Side-chain choices in a minibinder for phenylacetic acid degradation B

A protein surface that mixes hydrophobic and polar groups poses a double problem: a binder must shield the hydrophobic ones from water without stranding the polar ones. The site on the bacterial protein phenylacetic acid degradation B was of this kind, with methionine, valine, glutamine and arginine along a helix and a tryptophan in a nearby loop. All structures and binding outcomes described here were computed with a model rather than measured.

Target sequence: MGLVTQKTARNTMDWDYFEVFAREELDGPLFHLGSVSAPNRAAAVGQARMVYSEKPWVEMCICPRVEVIPVISVNDMIGIA

Starting binder, 74 residues: SRERAELIRLFEEALALAARVKDEEKSRLFRDMLGSLRDFYRETPNPSRAQIEIARPLVERARRTLEEAIRREQ

Predicted complex (target, then binder):
Amino acid sequence: MGLVTQKTARNTMDWDYFEVFAREELDGPLFHLGSVSAPNRAAAVGQARMVYSEKPWVEMCICPRVEVIPVISVNDMIGIA
Amino acid sequence: SRERAELIRLFEEALALAARVKDEEKSRLFRDMLGSLRDFYRETPNPSRAQIEIARPLVERARRTLEEAIRREQ
Repeated sequence: MGLVTQKTARNTMDWDYFEVFAREELDGPLFHLGSVSAPNRAAAVGQARMVYSEKPWVEMCICPRVEVIPVISVNDMIGIA
Repeated sequence: SRERAELIRLFEEALALAARVKDEEKSRLFRDMLGSLRDFYRETPNPSRAQIEIARPLVERARRTLEEAIRREQ
């Protein structure tokens, strides 16, 4: 209950990471190209298109990093705890 | 701060360039991105050092890309 309120009060964390994916061919895999950091989705879209413009992608999409759910984590291996 | 004010000015200048691009999709893409970034700095009196440092190369690259687009449309 209070956790939701505290998350709202942290709106000063203005920028999130967005993971960028793209493919060169209609039947090809989505490659993870990297990420962008932006204050909102509109800025993230433009940044992704501008920064990762080296190939004529047939599809490009972004995903907020906060929506990524870890399944196997490198930290589990490093921690060995 | 002087760095914040300078960034806002740079984003406004880049927005003017984006308005000159005839390719509507490219113009809209850059206006949305640049406007969102400019609005962030207008609304954030004390942006972090990282936020200031990320913005300079972004606006510089946007400006170069837009200038090239304008030249190609001439």

The binder faced the target with its second and third helices. Each trial introduced two mutations into the parent sequence, meaning the best design up to that point, so each outcome belonged to the pair.

Trial 1 changed Met33 to Tyr and Ala62 to Met, and scored far below the parent sequence. Met33, on helix 2, had rested against the target's Ala43, Gly46, Gln47 and Met50, while Ala62 on helix 3 grazed Met50. The variant could not be placed reliably on the target. Two enlarged side chains may have crowded the same stretch of target helix.

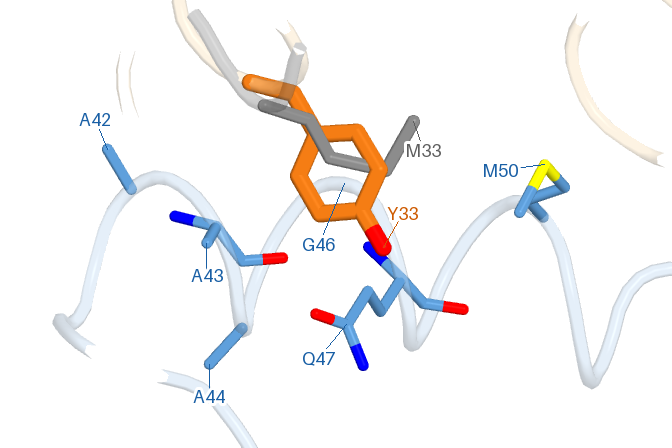
Met33 to Tyr, with the old side chain in gray, the new one in orange, and target residues including Ala43, Gly46, Gln47 and Met50 in blue. These views use one predicted model apiece and draw its polar contacts as dashes; the text follows the consensus of the predictions, so the two can differ.

In trial 2, Leu29 to Phe and Leu37 to Ile produced a large predicted loss. Both leucines lay on helix 2, the first against target Val45, Gly46 and Arg49, the second against Trp15, Pro39 and Ala43. No dependable binding arrangement emerged. Since both replacements were hydrophobic, their shape was the likelier difficulty.

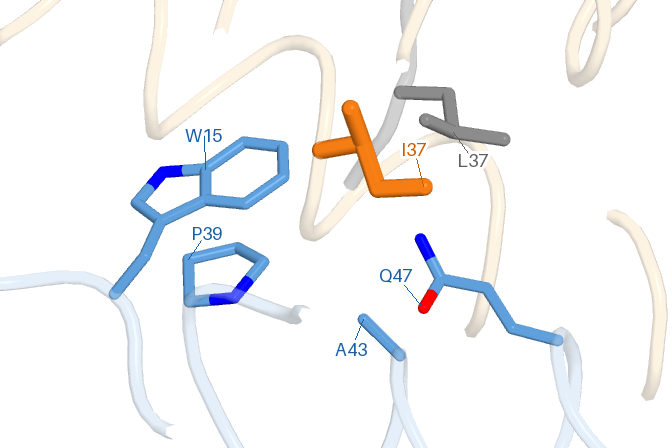
Leu37 to Ile beside target Trp15, Pro39, Ala43 and Gln47.

Trial 3 combined Leu29 to Trp with Ser36 to Pro, and predicted affinity was much lower. Ser36 had touched target Ala43, but the variant's contacts were too uncertain to read. Proline lacks the backbone hydrogen that a helix needs and may have distorted helix 2, while tryptophan may have overfilled the leucine's space.

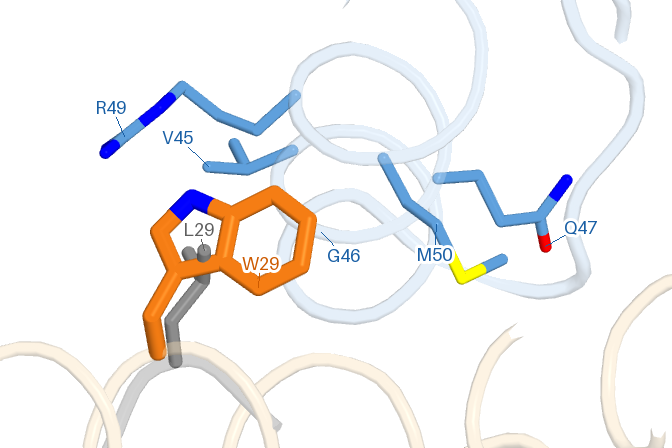
Leu29 to Trp beside target Val45, Gly46, Arg49 and Met50.

Trial 4 changed Leu29 to Ile and Thr44 to Asn, and scored above the parent sequence. Ile29 only brushed target Val45, Gly46 and Arg49, where leucine had sat snugly. In the binder's loop, Asn44 came just within reach of target Met13, whereas threonine had had no lasting partner. These faint contacts did not readily explain the gain. Both mutations were carried forward.

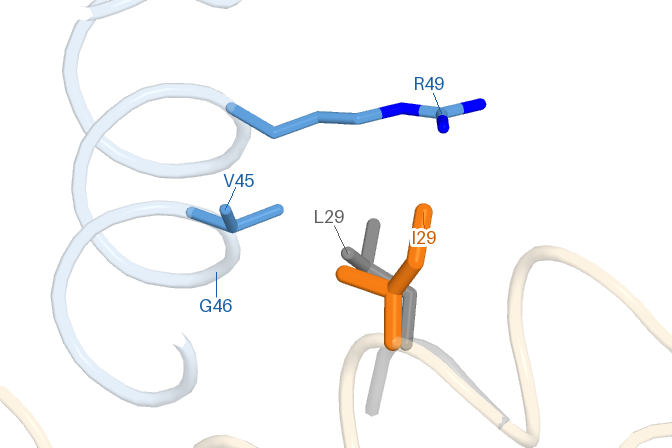
Leu29 to Ile beside target Val45, Gly46 and Arg49.

With Asp32 to Gly and Leu37 to Ser, trial 5 scored far below the new parent sequence. Asp32 had only skimmed target Ala42, but Leu37 had covered parts of Trp15, Pro39 and Ala43. The model found no convincing complex. Serine probably gave up hydrophobic coverage, and flexible glycine may have loosened helix 2.

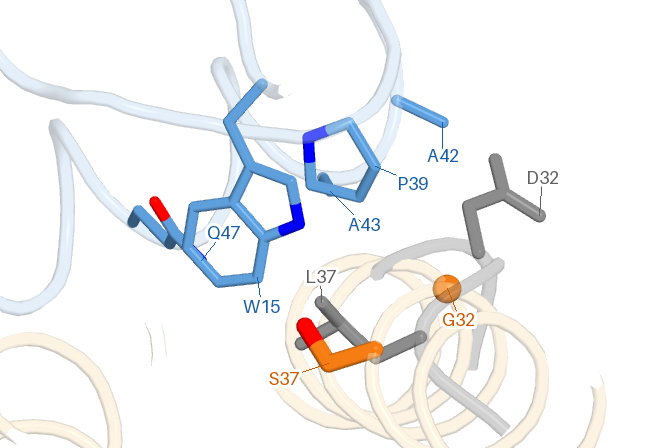
Leu37 to Ser and Asp32 to Gly near target Trp15, Pro39, Ala42 and Ala43.

Trial 6 altered the binder's loop with Asn44 to Val and Asn46 to Leu, giving a large predicted loss. Neither new residue held a target contact, so the light touch on Met13 vanished. Binder Ser36 also lost a hydrogen bond to target Asn40, and binder Gln51 left target Trp15 as Leu58 met it. Asparagine accommodates unusual backbone turns, so the loop's shape may have helped position the helices.

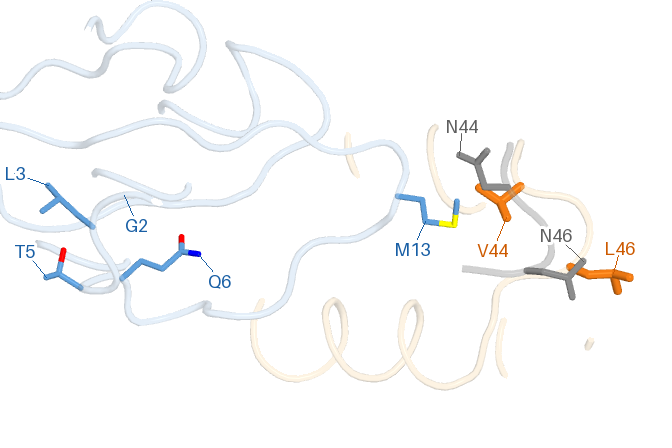
Asn44 to Val and Asn46 to Leu near target Leu3, Thr5, Gln6 and Met13.

Trial 7, Phe11 to Leu with Ile29 to Leu, lowered predicted affinity. Leu29 lay more closely against target Gly46 and Arg49 than isoleucine had, and binder Leu58 gained contact with target Met50, so the interface offered no obvious reason. Position 11, on helix 1, made no consistent target contact in either form, but losing its ring may have weakened the binder's own core.

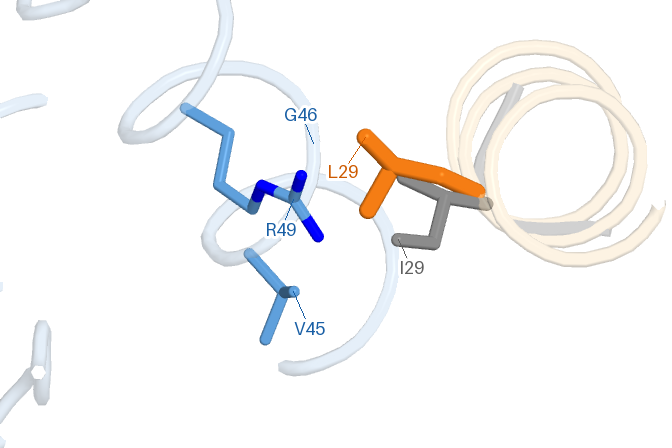
Ile29 to Leu beside target Val45, Gly46 and Arg49.

Trial 8 introduced Asn44 to Gly and Asn46 to His, and scored far below the parent sequence. Neither replacement engaged the target, yet the binder shifted, bringing its Ala50 against target Asn11. As in trial 6, the loop seemed to act indirectly, although the roles of the two asparagines could not be separated.

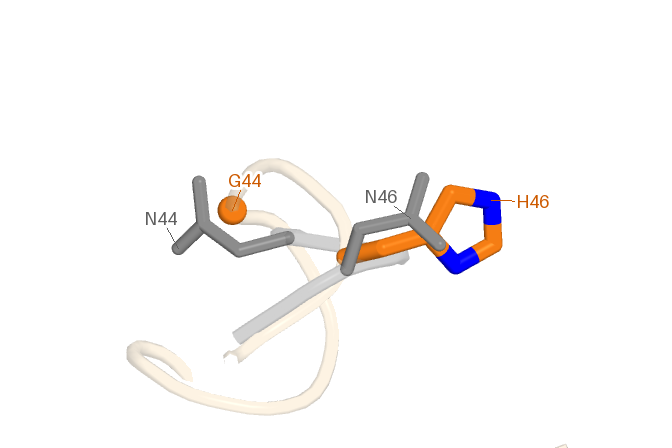
Asn46 to His and Asn44 to Gly, with no target residue near enough to be drawn.

In trial 9, Leu58 to Ile and Arg61 to Leu on helix 3 gave a predicted loss. Position 58 kept its contact with target Gln47. Arg61 had lain against target Met50 and Val51 and hydrogen-bonded to their backbone, whereas Leu61 retained only the packing against Met50. A shorter side chain unable to donate hydrogen bonds was a plausible cause.

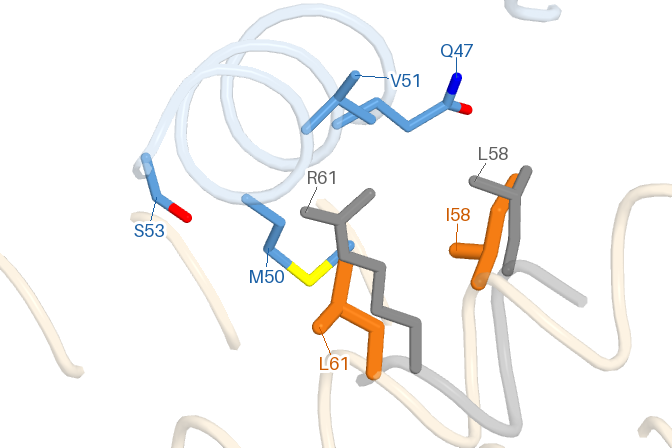
Arg61 to Leu and Leu58 to Ile near target Gln47, Met50, Val51 and Ser53.

Trial 10 paired Ile29 to Leu with Thr65 to Ser, and scored below the parent sequence. Leu29 again settled against target Gly46 and Arg49, while position 65 on helix 3 merely grazed Met50 both before and after. The contacts left the loss unexplained, although trials 4, 7 and 10 together hinted that isoleucine suited position 29 in this background.

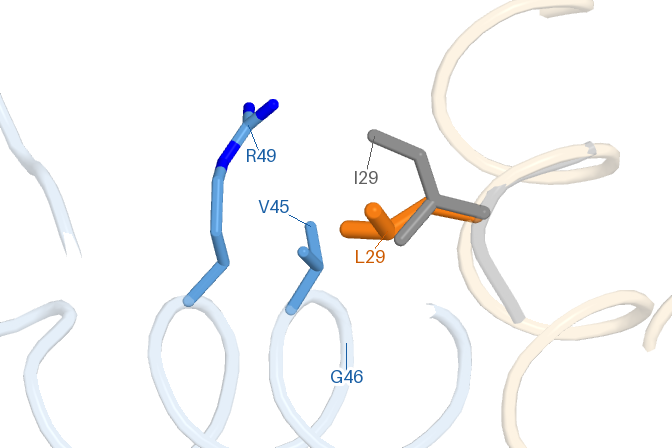
Ile29 to Leu with target Val45, Gly46 and Arg49.

Trial 11 changed Ile29 to Glu and Met33 to His, and predicted affinity was far lower. No trustworthy placement was obtained. Glutamate could in principle have paired with target Arg49, but both mutations put polar groups where hydrophobic ones had faced the helix around target Gly46. Stripping water from those groups may have been too costly.

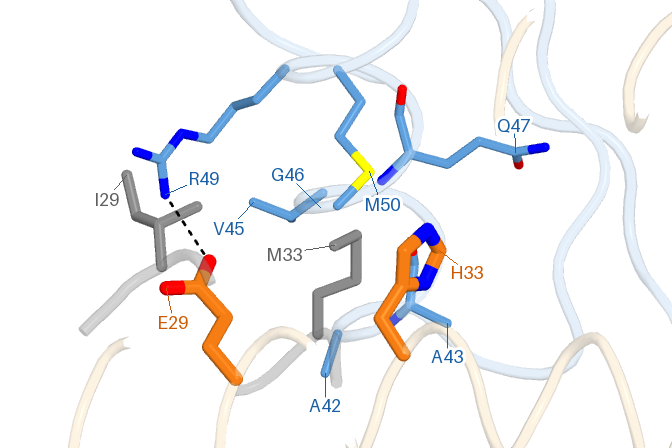
Met33 to His and Ile29 to Glu near target Ala43, Gly46, Arg49 and Met50.

In trial 12, Tyr41 to Phe and Ala50 to Glu produced a predicted gain. Phe41, on helix 2, lay against target Trp15 as tyrosine had, suggesting that the ring sufficed without its hydroxyl. On helix 3, Glu50 just reached target Tyr17, a possible hydrogen-bond partner, where alanine had made no regular contact. Binder Leu37 meanwhile lost its packing against target Ala43. This variant became the parent sequence.

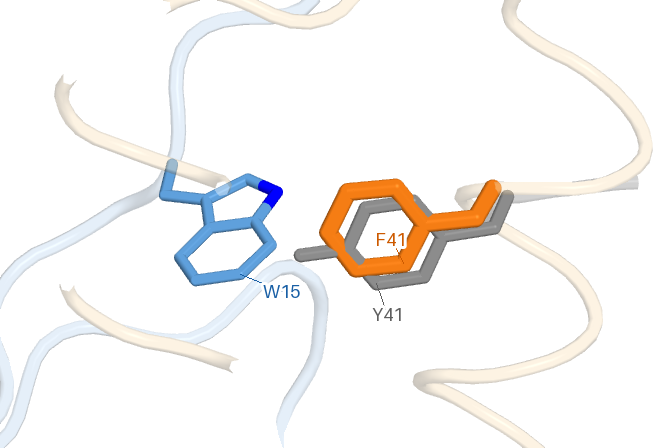
Tyr41 to Phe beside target Trp15.

Trial 13 combined Ile29 to Leu with Met33 to Val, and predicted affinity was higher. Val33 kept target Gly46, Gln47 and Met50 but released Ala43, and Leu29 added Met50 to isoleucine's contact with Arg49. The binder shifted, so that its Leu34, Ile54 and Leu58 gained target Met50, Ser37 and Val51, respectively. In exchange, its Leu37 and Phe40 left target Pro39, and its Ser36 lost the hydrogen bond to Asn40.

Because glycine has no side chain, the target was flat at Gly46, and a shorter residue opposite it may have let the helices settle differently. Leu29 had accompanied losses in trials 7 and 10, so either valine drove the gain or the two worked together. Both mutations were kept.

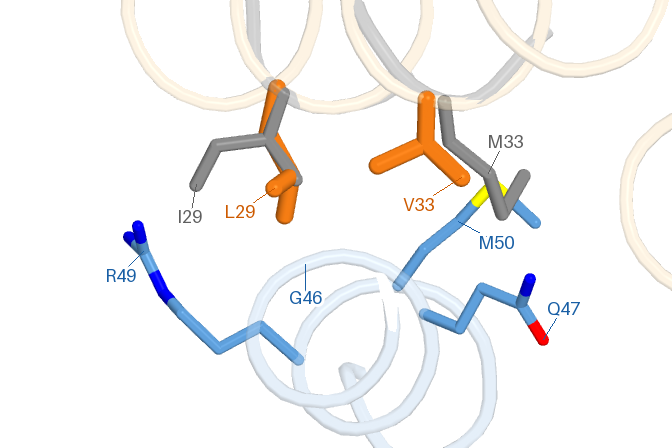
Met33 to Val and Ile29 to Leu near target Gly46, Gln47, Arg49 and Met50.

Trial 14 changed Gln51 to Leu and Leu58 to Trp, and scored far below this parent sequence. Gln51, on helix 3, had hydrogen-bonded to the backbone of target Met13 and leaned on Trp15, while Leu58 fitted among Gln47, Met50 and Val51. The variant's position was unresolved. Leucine could not supply that hydrogen bond, and tryptophan was probably too bulky for position 58.

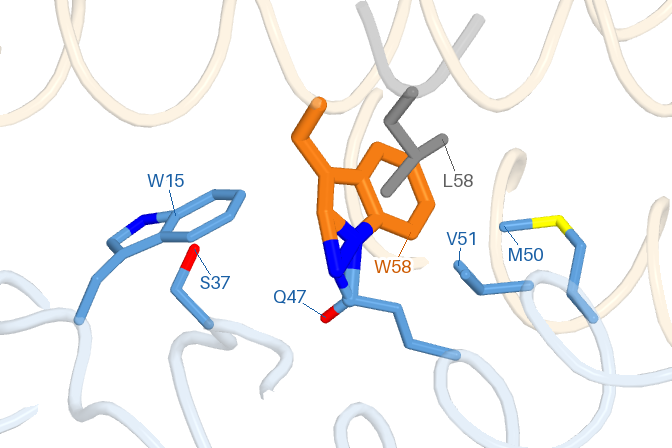
Leu58 to Trp among target Trp15, Ser37, Gln47, Met50 and Val51.

In trial 15, Leu37 to Met and Gln51 to Phe brought a large predicted loss. Leu37 had lain against target Trp15, but Met37 only skimmed Gln47. Phe51 still met Trp15, without the bond to the Met13 backbone, and binder Phe41 lost its own contact with Trp15. The pair apparently disturbed the cluster around that ring.

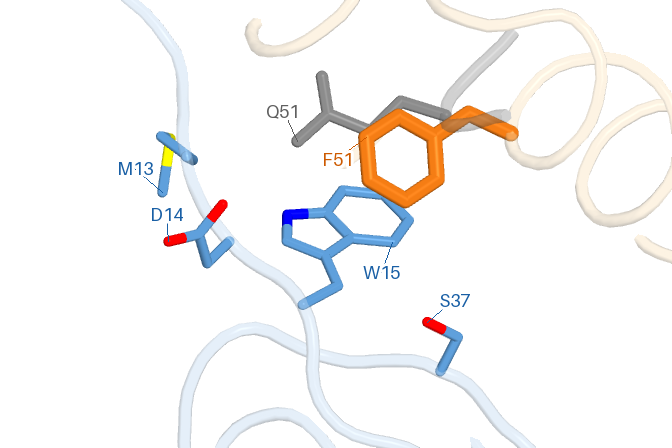
Gln51 to Phe beside target Met13, Asp14, Trp15 and Ser37.

Trial 16, Gln51 to Tyr with Ala62 to Met, scored far below the parent sequence. The model gave no credible arrangement of the two proteins. Tyrosine can form hydrogen bonds, but its hydroxyl was probably ill placed to replace glutamine's amide at target Met13. Ala62 by now sat firmly against target Met50, perhaps leaving little room for a longer side chain.

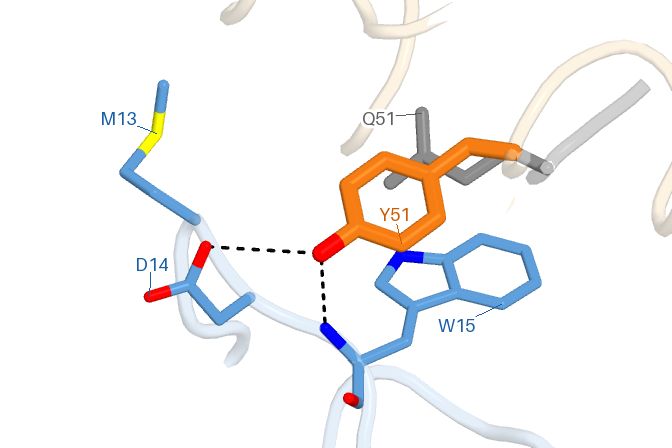
Gln51 to Tyr beside target Met13, Asp14 and Trp15.

Trial 17 introduced Val33 to Met and Ile54 to His, and predicted affinity was much lower. Met33 regained target Ala43. His54, on helix 3, kept isoleucine's contacts with target Trp15 and Ser37 and added hydrogen bonds to Gln47 and the Ser37 backbone. However, binder Leu29 and Leu34 lost target Met50, and Leu58 lost Val51. The new bonds seemingly could not repay the lost hydrophobic packing or the burial of a polar ring.

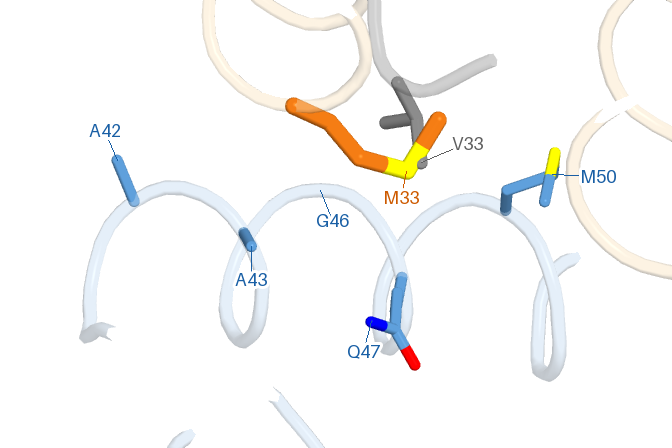
Val33 to Met beside target Ala43, Gly46, Gln47 and Met50.

With Phe30 to Tyr and Glu43 to Asn, both on helix 2, trial 18 scored below the parent sequence. Either ring at position 30 met target Met50, and neither residue at 43 engaged the target. Binder Leu29 gained target Gly46, while Arg61 stopped packing against Val51. The added hydroxyl may have suited its hydrophobic surroundings poorly, but the contacts did not settle the cause.

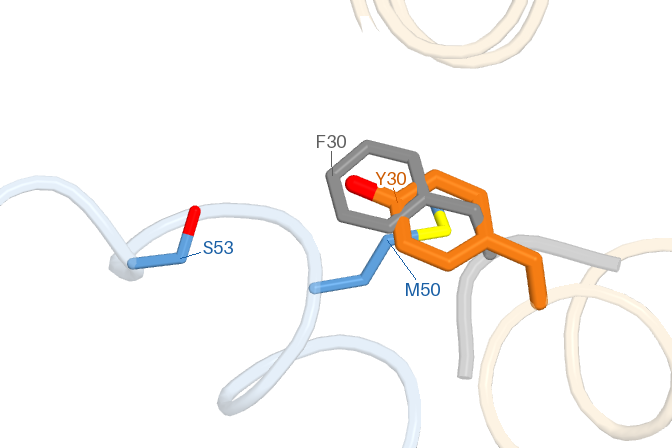
Phe30 to Tyr beside target Met50 and Ser53.

Trial 19 changed Gln51 to Asn and Arg61 to Ile, giving a predicted loss. Asn51 preserved both the bond to the target's Met13 backbone and the contact with Trp15. Ile61 fell out of contact, giving up arginine's packing and backbone hydrogen bond at target Val51. Binder Leu29 and Leu58 also lost target Met50 and Val51, respectively. Removing the arginine was therefore the more likely cause.

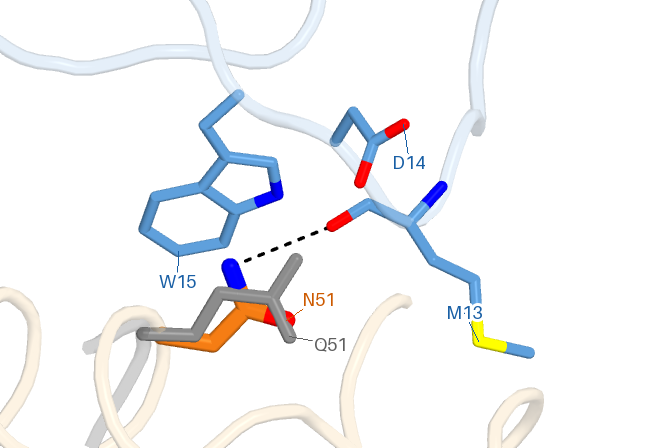
Gln51 to Asn beside target Met13, Asp14 and Trp15.

The best design overall came from trial 13. It scored far above the start, and its interface was modelled with confidence. Its net mutations were Met33 to Val, Tyr41 to Phe, Thr44 to Asn and Ala50 to Glu, position 29 having returned to leucine.

Final sequence: SRERAELIRLFEEALALAARVKDEEKSRLFRDVLGSLRDFFRENPNPSREQIEIARPLVERARRTLEEAIRREQ

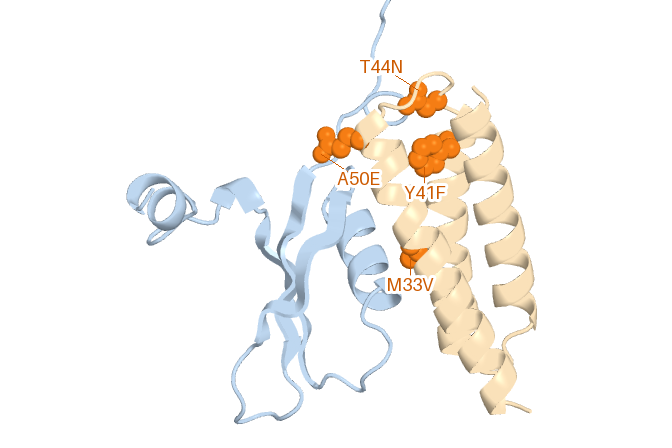
The final complex, with the target in pale blue, the binder in pale orange, and side chains that differ from the start as orange spheres.

The predictions favored a binder that fitted hydrophobic side chains around two target residues, Trp15 and Met50. Binder Leu37, Phe40, Phe41 and Ile54 gathered around the tryptophan, while Leu29, Phe30, Val33, Leu34, Leu58 and Ala62 surrounded the methionine. Size appeared to matter as much as hydrophobicity: the preferred combination had compact valine at 33, small alanine at 62 and medium aliphatic residues at 29, 37 and 58.

Polar residues were favored where they reached a specific partner. These were an amide at 51 for the target's Met13 backbone, arginine at 61 for its Val51 backbone, and glutamate at 50, which hydrogen-bonded to Tyr17 in the final model. The loop did best with asparagines at 44 and 46. Although no mutation was tested alone, the predictions argued against rings at 29, 33, 51 and 58, methionine at 62, polar replacements within the hydrophobic clusters, and proline or glycine in the middle of helix 2.